Reading the interface between a nanobody and a Peptoniphilus DUF1492 protein

The starting design was a 124-residue nanobody (VHH), modelled with all three CDR loops against a helical face of a DUF1492 domain-containing protein from Peptoniphilus. The target sequence may represent a single domain of that protein. All structures and all changes in binding described here came from computation, and none was measured.

Target: MTKKEFREIIYLDHLINSKLRLLDNLKSSRLQVKGMQLKSDVVQVSKQGNKQEDLIIRILDLEKEITKDIDKLIREKKKAKTIIDKLDGPYKVIMSMRYLECMKWEEIAYRLDYSIQAVYKIHGQALKRVE

Starting nanobody: QVQLQESGGGLVQAGGSLRLSCTVSGRTGTNFVLGWFRQAAGKGREFVAAMLWAIGRTYHTDSVKGRFTISKDSAKNTMYLQMNSLKPEDTAVYYCAHKSRFRSDMSDLQFDNWGQGTQVTVSS

Here is the predicted structure of the unmutated complex.
Amino acid sequence: MTKKEFREIIYLDHLINSKLRLLDNLKSSRLQVKGMQLKSDVVQVSKQGNKQEDLIIRILDLEKEITKDIDKLIREKKKAKTIIDKLDGPYKVIMSMRYLECMKWEEIAYRLDYSIQAVYKIHGQALKRVE
Amino acid sequence: QVQLQESGGGLVQAGGSLRLSCTVSGRTGTNFVLGWFRQAAGKGREFVAAMLWAIGRTYHTDSVKGRFTISKDSAKNTMYLQMNSLKPEDTAVYYCAHKSRFRSDMSDLQFDNWGQGTQVTVSS
Repeated sequence: MTKKEFREIIYLDHLINSKLRLLDNLKSSRLQVKGMQLKSDVVQVSKQGNKQEDLIIRILDLEKEITKDIDKLIREKKKAKTIIDKLDGPYKVIMSMRYLECMKWEEIAYRLDYSIQAVYKIHGQALKRVE
Repeated sequence: QVQLQESGGGLVQAGGSLRLSCTVSGRTGTNFVLGWFRQAAGKGREFVAAMLWAIGRTYHTDSVKGRFTISKDSAKNTMYLQMNSLKPEDTAVYYCAHKSRFRSDMSDLQFDNWGQGTQVTVSS
């Protein structure tokens, strides 16, 4: 795997979480539209029904996108795990924390009791070993 | 701020079945992950299964695939673990765990909130 392919794992993780936040917002908007239907006369009820149907469609489409993205992330992590498992010592640990656990650099440094510069150096050496 | 209550553990003969439950309450959000972990005596905590609550996507460790099924009842805020074809090796304390955002890694380090655990004992 190339450095670019390892970075794709991190980008996919962030993308999935961004879409999950959007999904949460859409579901909250659906609840607000449903609450408004309780106030209404016939005309207002008809408008709220159309909005609710539109939100349901958007929610379903987004759920399908998230499912596809998760499936891709799992495939990319399986490839990465095969490569990372051939490493030893701190190289394996840092690469696992970064690309299998999708951990931020600062958290990796904190948990290993390393400076962030040491983490970056070991990561750079690990990337050379997997090329 | 998140509370997890497990139930359903007990003693069962090899080949038998149990169903564990985990009821979640508090400020969970809608995009949380609930998981099952287990810890056998003298060993570290091991991932068993999990669910991304919002979309129902499930995960299982290889050793339980086909034997354990994870499901939910959204109205009751309850996750279930149906354990079939139980083996003595499945003997452990089973923990429900929660994390407030999705990460595909199911390491115990990624989970923020934990239940008290429920004992499952499988006799030979």

Numbering runs sequentially along each chain and follows no antibody scheme. In CDR1, the binder's T30 hydrogen-bonded to the target's D24, and N31 lay against the target's L20. In CDR2, L52 also touched L20, the backbone of A54 hydrogen-bonded to the target's K27, I55 rested on its E63 and I66, and R57 formed a salt bridge with its D71. In CDR3, F102 sat on the target's I16, L20 and I70, S104 hydrogen-bonded to its K77, and D105 lay against its like-charged E101.

Each step was compared with the working design, meaning the best one up to that point. Substitutions are always in the binder, and the residues they contact are the target's.

Step 1. N31R changed the CDR1 asparagine that touched the target's L20 and hydrogen-bonded to its backbone. The prediction gave reason to expect stronger binding, and N31R entered the working design. The arginine gave up that hydrogen bond, but lay along L20, R21 and D24 and formed a salt bridge with D24. Its length probably suited the spot: the aliphatic stem could cover the leucine while the charged tip reached the carboxylate, apparently outweighing any repulsion from R21.

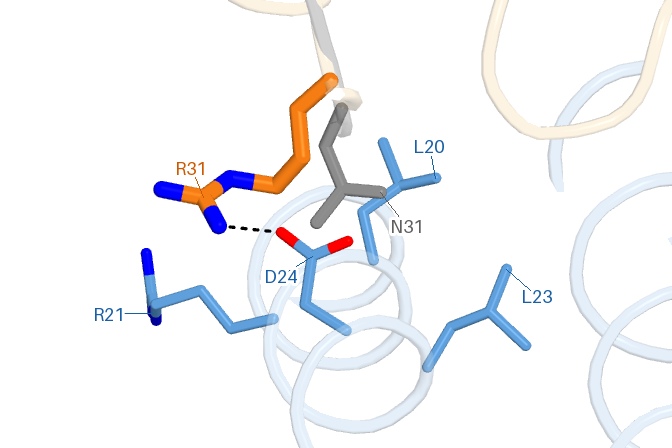
N31R near the target's L20, R21, L23 and D24, with the old side chain in gray, the new one in orange and target residues in blue. These views use one predicted model apiece and draw its polar contacts as dashes; only those that persist from model to model count as bonds in the text.

Step 2. I55L swapped the CDR2 isoleucine resting on the target's E63 and I66 for its isomer. In the model it appeared to have essentially no effect on binding, so I55 stayed. Leucine reached the same residues, although the binder's R31 no longer fitted as closely against D24. With size and hydrophobicity preserved, the position of the branch seemed to matter little.

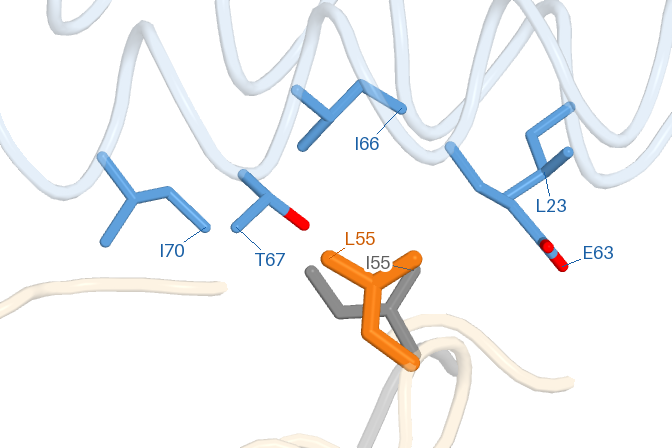
I55L among the target's L23, E63, I66, T67 and I70.

Step 3. I55Y put an aromatic ring at that same position beside the target's E63 and I66. What it produced was far weaker predicted binding, and it was dropped. The variant could not be placed reliably on the target, so its contacts are unknown. A plausible inference is that a space suited to isoleucine or leucine could not take a long, rigid ring with a polar tip.

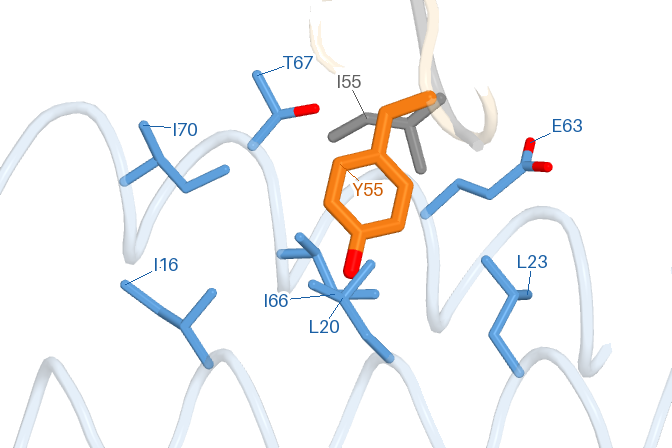
I55Y laid onto the earlier design's pose, with the target's I16, L20, L23, E63, I66, T67 and I70.

Step 4. T30N+R57H changed both the CDR1 threonine hydrogen-bonded to the target's D24 and the CDR2 arginine paired with its D71. The binder with this pair was a comparable hit to the working design by prediction, and neither substitution was kept. N30 retained a hydrogen bond to D24 and settled against it, while the binder's R31 lost some close contact there. H57 touched I70 and hydrogen-bonded to D71. This suggested that D71 did not strictly need a salt bridge, though a gain at one position could have hidden a loss at the other.

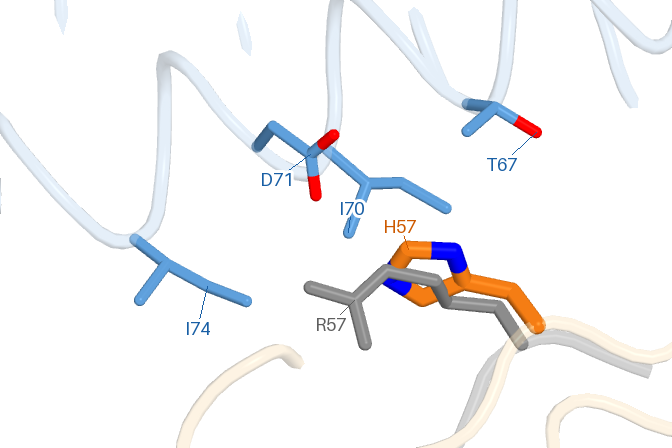
R57H beside the target's T67, I70, D71 and I74.

Step 5. A54P replaced the CDR2 alanine whose backbone hydrogen-bonded to the target's K27. Were the binder to take on this proline, the predicted result would be a large loss of binding, so it was set aside. No trustworthy binding arrangement emerged. Proline restricts backbone angles and lacks an amide hydrogen, so it may have distorted the turn that presented this backbone to K27 and positioned the neighboring I55.

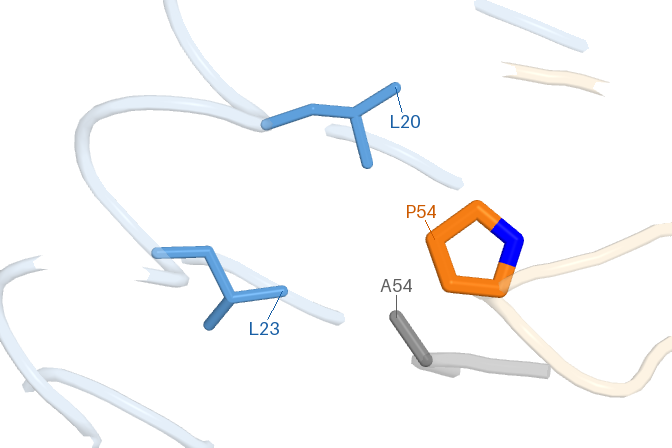
A54P next to the target's L20 and L23.

Step 6. F102L changed the CDR3 phenylalanine that covered the target's I16, L20 and I70 and, in the working design, made a backbone hydrogen bond to N17. There was reason to expect much weaker binding, and F102 was retained. The model found no convincing position for the variant. Leucine is hydrophobic too, but it is smaller and not flat, and it probably could not bridge these residues from separate target helices as the ring did.

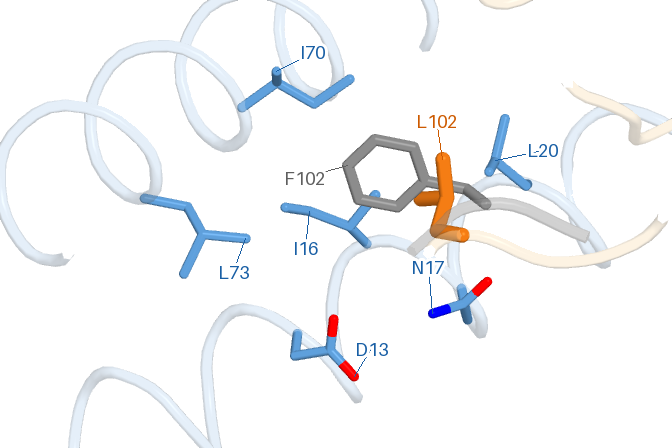
F102L placed on the earlier design's pose, with the target's D13, I16, N17, L20, I70 and L73.

Step 7. Y59K replaced a CDR2 tyrosine that only grazed the target's I70 and I74. It appeared to impair predicted binding severely and was not adopted. The complex could not be modelled with confidence, and such light contacts do not readily explain so large an effect. A charge beside the isoleucines may have been costly, or the tyrosine may have helped support the binder's own loops.

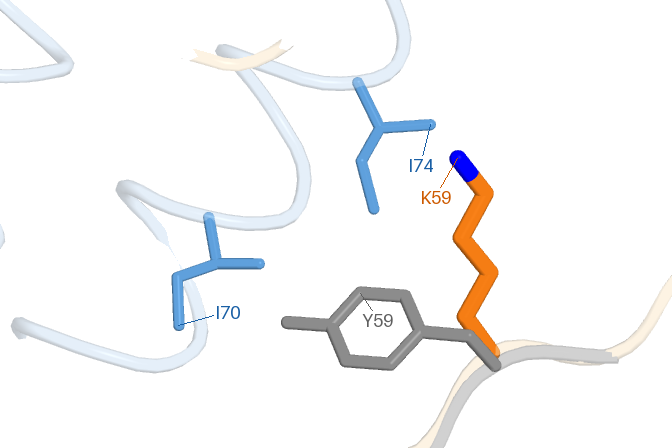
Y59K overlaid on the earlier design's pose, beside the target's I70 and I74.

Step 8. F102M put methionine in place of the ring lying over the target's I16, L20 and I70. What this yielded was far weaker computed binding, and the working design was unchanged. Again there was no dependable model of the complex. Methionine offers more reach and flexibility than leucine, yet neither could stand in for phenylalanine, which suggested that the patch needed a broad, rigid surface as well as hydrophobicity.

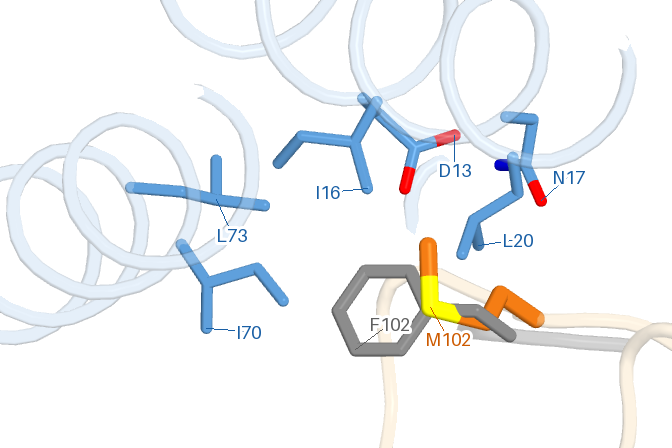
F102M superimposed on the earlier design's pose, with the target's D13, I16, N17, L20, I70 and L73.

Step 9. A54L enlarged the CDR2 alanine whose main contact was its backbone hydrogen bond to the target's K27. The binder with A54L was predicted to be a stronger hit, and N31R+A54L became the working design. Leucine kept the bond and added contact with L23 and D24. Elsewhere in the binder, T30 settled against D24 and I55 eased off E63. The gain likely came from covering nonpolar surface that alanine was too short to reach, without the backbone restrictions of proline.

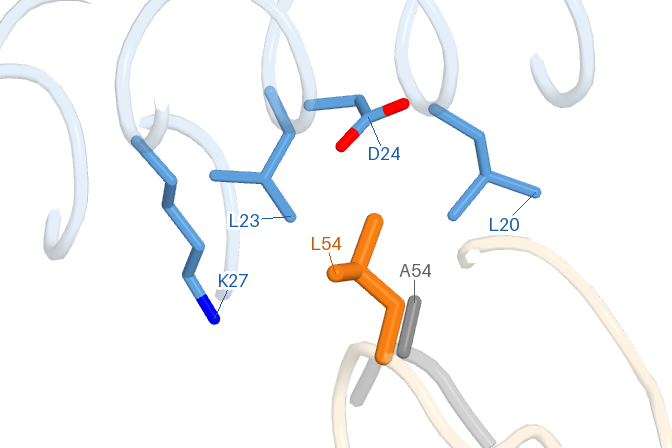
A54L among the target's L20, L23, D24 and K27.

Step 10. S104A removed the hydroxyl from a CDR3 serine that now lay against the target's L73 and K77 and hydrogen-bonded to K77. Were the binder to carry it, the predicted result would be no real change in binding, so serine stayed. Alanine touched both residues without the hydrogen bond. That bond was probably worth little, as is common when water can satisfy a flexible lysine equally well.

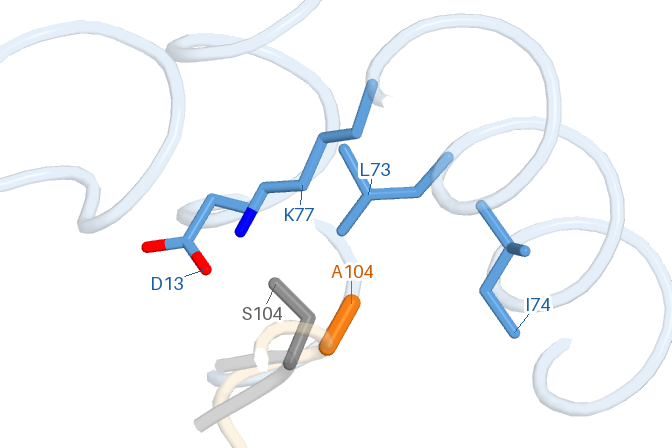
S104A near the target's D13, L73, I74 and K77.

Step 11. Y59S shortened the CDR2 tyrosine, which in this working design rested against the target's I70 and I74. The model gave reason to expect weaker binding, and Y59 was kept. Serine made no consistent contact with the target, so the loss plausibly reflected uncovering the isoleucines. Together with Y59K, this pointed to a useful role for the ring, whether in covering the target or in bracing the binder.

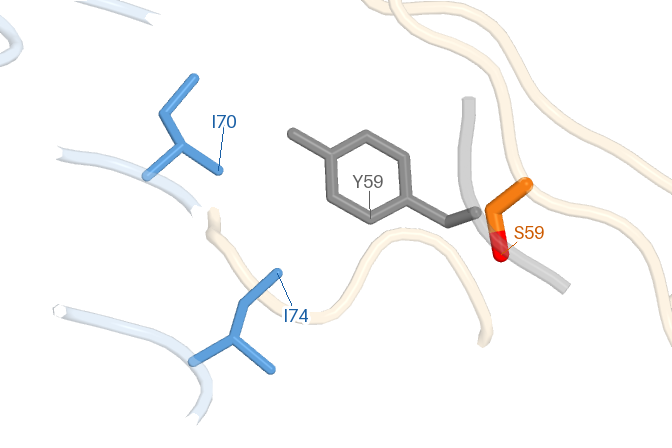
Y59S with the target's I70 and I74.

Step 12. L54Q put a polar side chain in place of the leucine that touched the target's L23 and D24 and held K27 through its backbone. It appeared to impair binding in the prediction, and leucine remained. Glutamine kept the K27 bond, touched L20 and L23, and added hydrogen bonds to D24 and the backbone of L20, while the binder's T30 loosened against D24. The new bonds presumably did not repay the cost of stripping water from an amide and placing it among leucines.

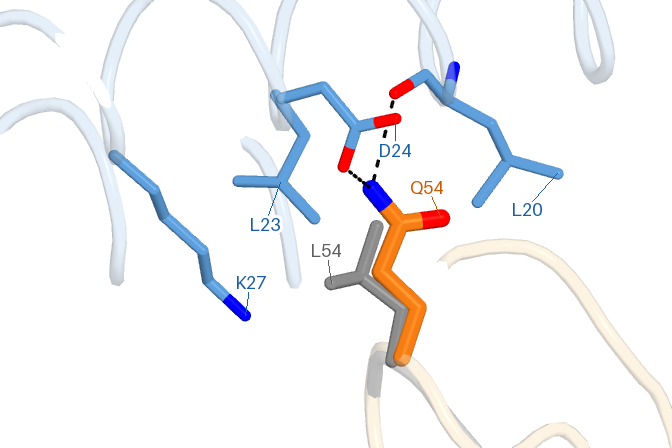
L54Q among the target's L20, L23, D24 and K27.

Step 13. S104L put a larger hydrophobic group in place of the serine that touched the target's L73 and hydrogen-bonded to its K77. What resulted was essentially unaltered predicted binding, and it was not carried forward. Leucine contacted L73, I74 and K77 without the hydrogen bond, and the binder's R101 came near the target's like-charged R21. These effects may have cancelled, but since alanine was also neutral, the simpler inference is that this position was tolerant.

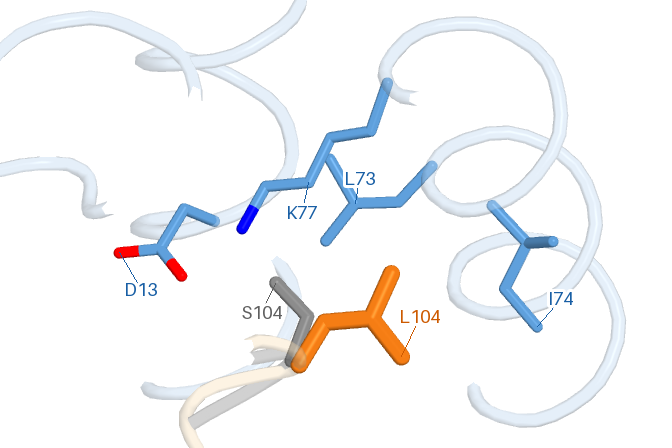
S104L near the target's D13, L73, I74 and K77.

Step 14. I55F+Y59Q changed the CDR2 isoleucine on the target's I66 along with the tyrosine on its I70 and I74. The binder with both was a far weaker predicted hit than the working design and was discarded. Its placement on the target was too uncertain to read contacts from. Either substitution could have been responsible, since a ring at 55 and removal of the ring at 59 had each been unfavorable before.

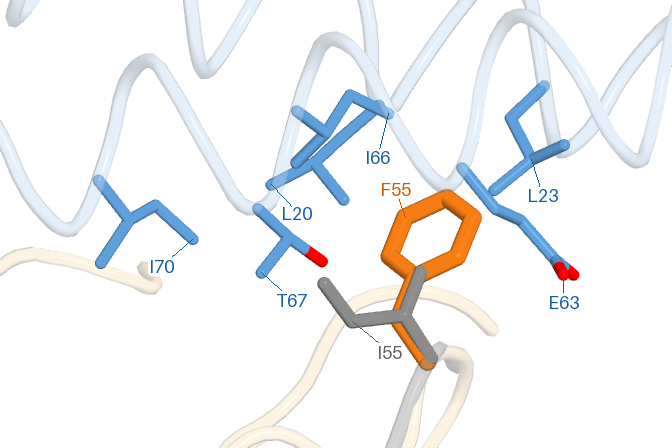
I55F laid onto the earlier design's pose, with the target's L20, L23, E63, I66, T67 and I70.

Step 15. I55V+R57P trimmed the isoleucine on the target's I66 and replaced the arginine that now touched its I70 as well as pairing with D71. Were the binder to take on both, a large loss of binding would be expected, and neither was kept. No reliable complex was obtained. Proline could not bond to D71 and may have bent CDR2, while valine may have fallen short of I66, but their effects could not be separated.

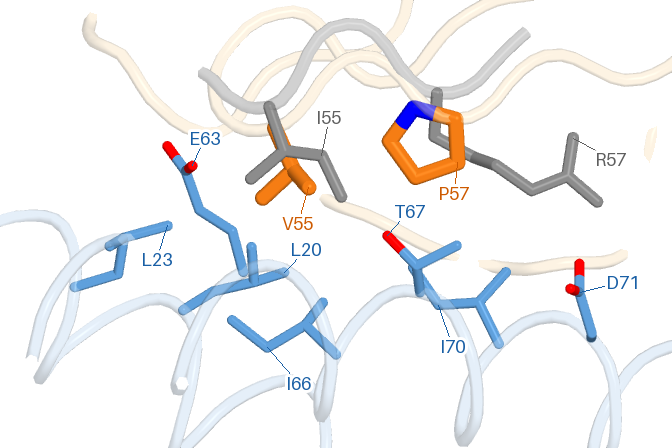
I55V+R57P with the target's L20, L23, E63, I66, T67, I70 and D71.

Step 16. R57Y+L109I changed that same arginine on the target's I70 and D71, plus a CDR3 leucine with no persistent target contact. There was reason to expect stronger binding, and both entered the working design. Y57 spread across T67, I70, D71 and I74 and hydrogen-bonded to D71, while I109 stayed off the target. Elsewhere in the binder, I55 regained E63, F102 reached L73, and Y59 lost I70. A ring covering the helix while still bonding to D71 is a plausible explanation, but R57Y was never tested alone, so an indirect contribution from L109I remains possible.

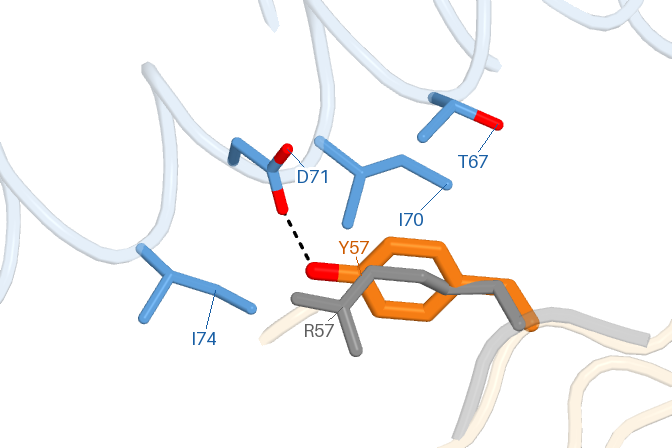
R57Y beside the target's T67, I70, D71 and I74.

The best design overall was N31R+A54L+R57Y+L109I. It was predicted to bind far better than the starting nanobody, with moderate confidence in the modelled interface.

Final nanobody: QVQLQESGGGLVQAGGSLRLSCTVSGRTGTRFVLGWFRQAAGKGREFVAAMLWLIGYTYHTDSVKGRFTISKDSAKNTMYLQMNSLKPEDTAVYYCAHKSRFRSDMSDIQFDNWGQGTQVTVSS

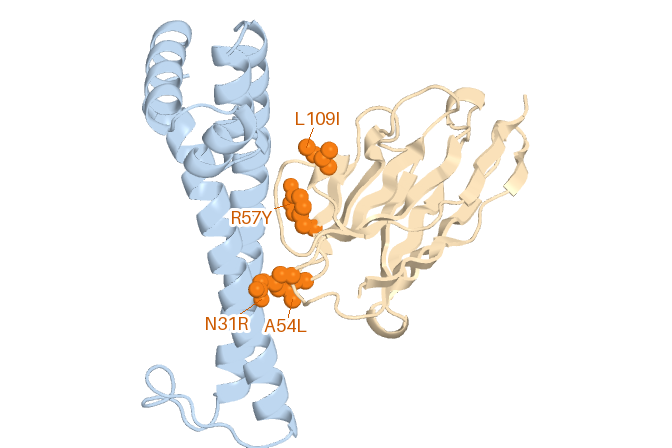
The whole final complex, with the target in pale blue, the binder in pale orange and the side chains that differ from the start as orange spheres.

For this target, the predictions favored covering the hydrophobic stretch formed by its I16, L20, L23, I66, I70, L73 and I74 while meeting the nearby aspartates with polar tips. On the binder, that meant phenylalanine at 102, leucine at 54 with its backbone bonded to the target's K27, isoleucine or leucine at 55, and tyrosine at 59. Arginine at 31 suited the target's D24, and tyrosine at 57, seen only alongside L109I, suited its D71 and the surrounding helix. Position 104 accepted serine, alanine or leucine, and the binder's D105 remained an untested like-charge neighbor of the target's E101.

The predictions disfavored leucine or methionine at 102, proline or glutamine at 54, tyrosine at 55, and lysine or serine at 59, as well as the pairs I55F+Y59Q and I55V+R57P. In general, they favored well-fitted nonpolar contact over extra hydrogen bonds bought at its expense.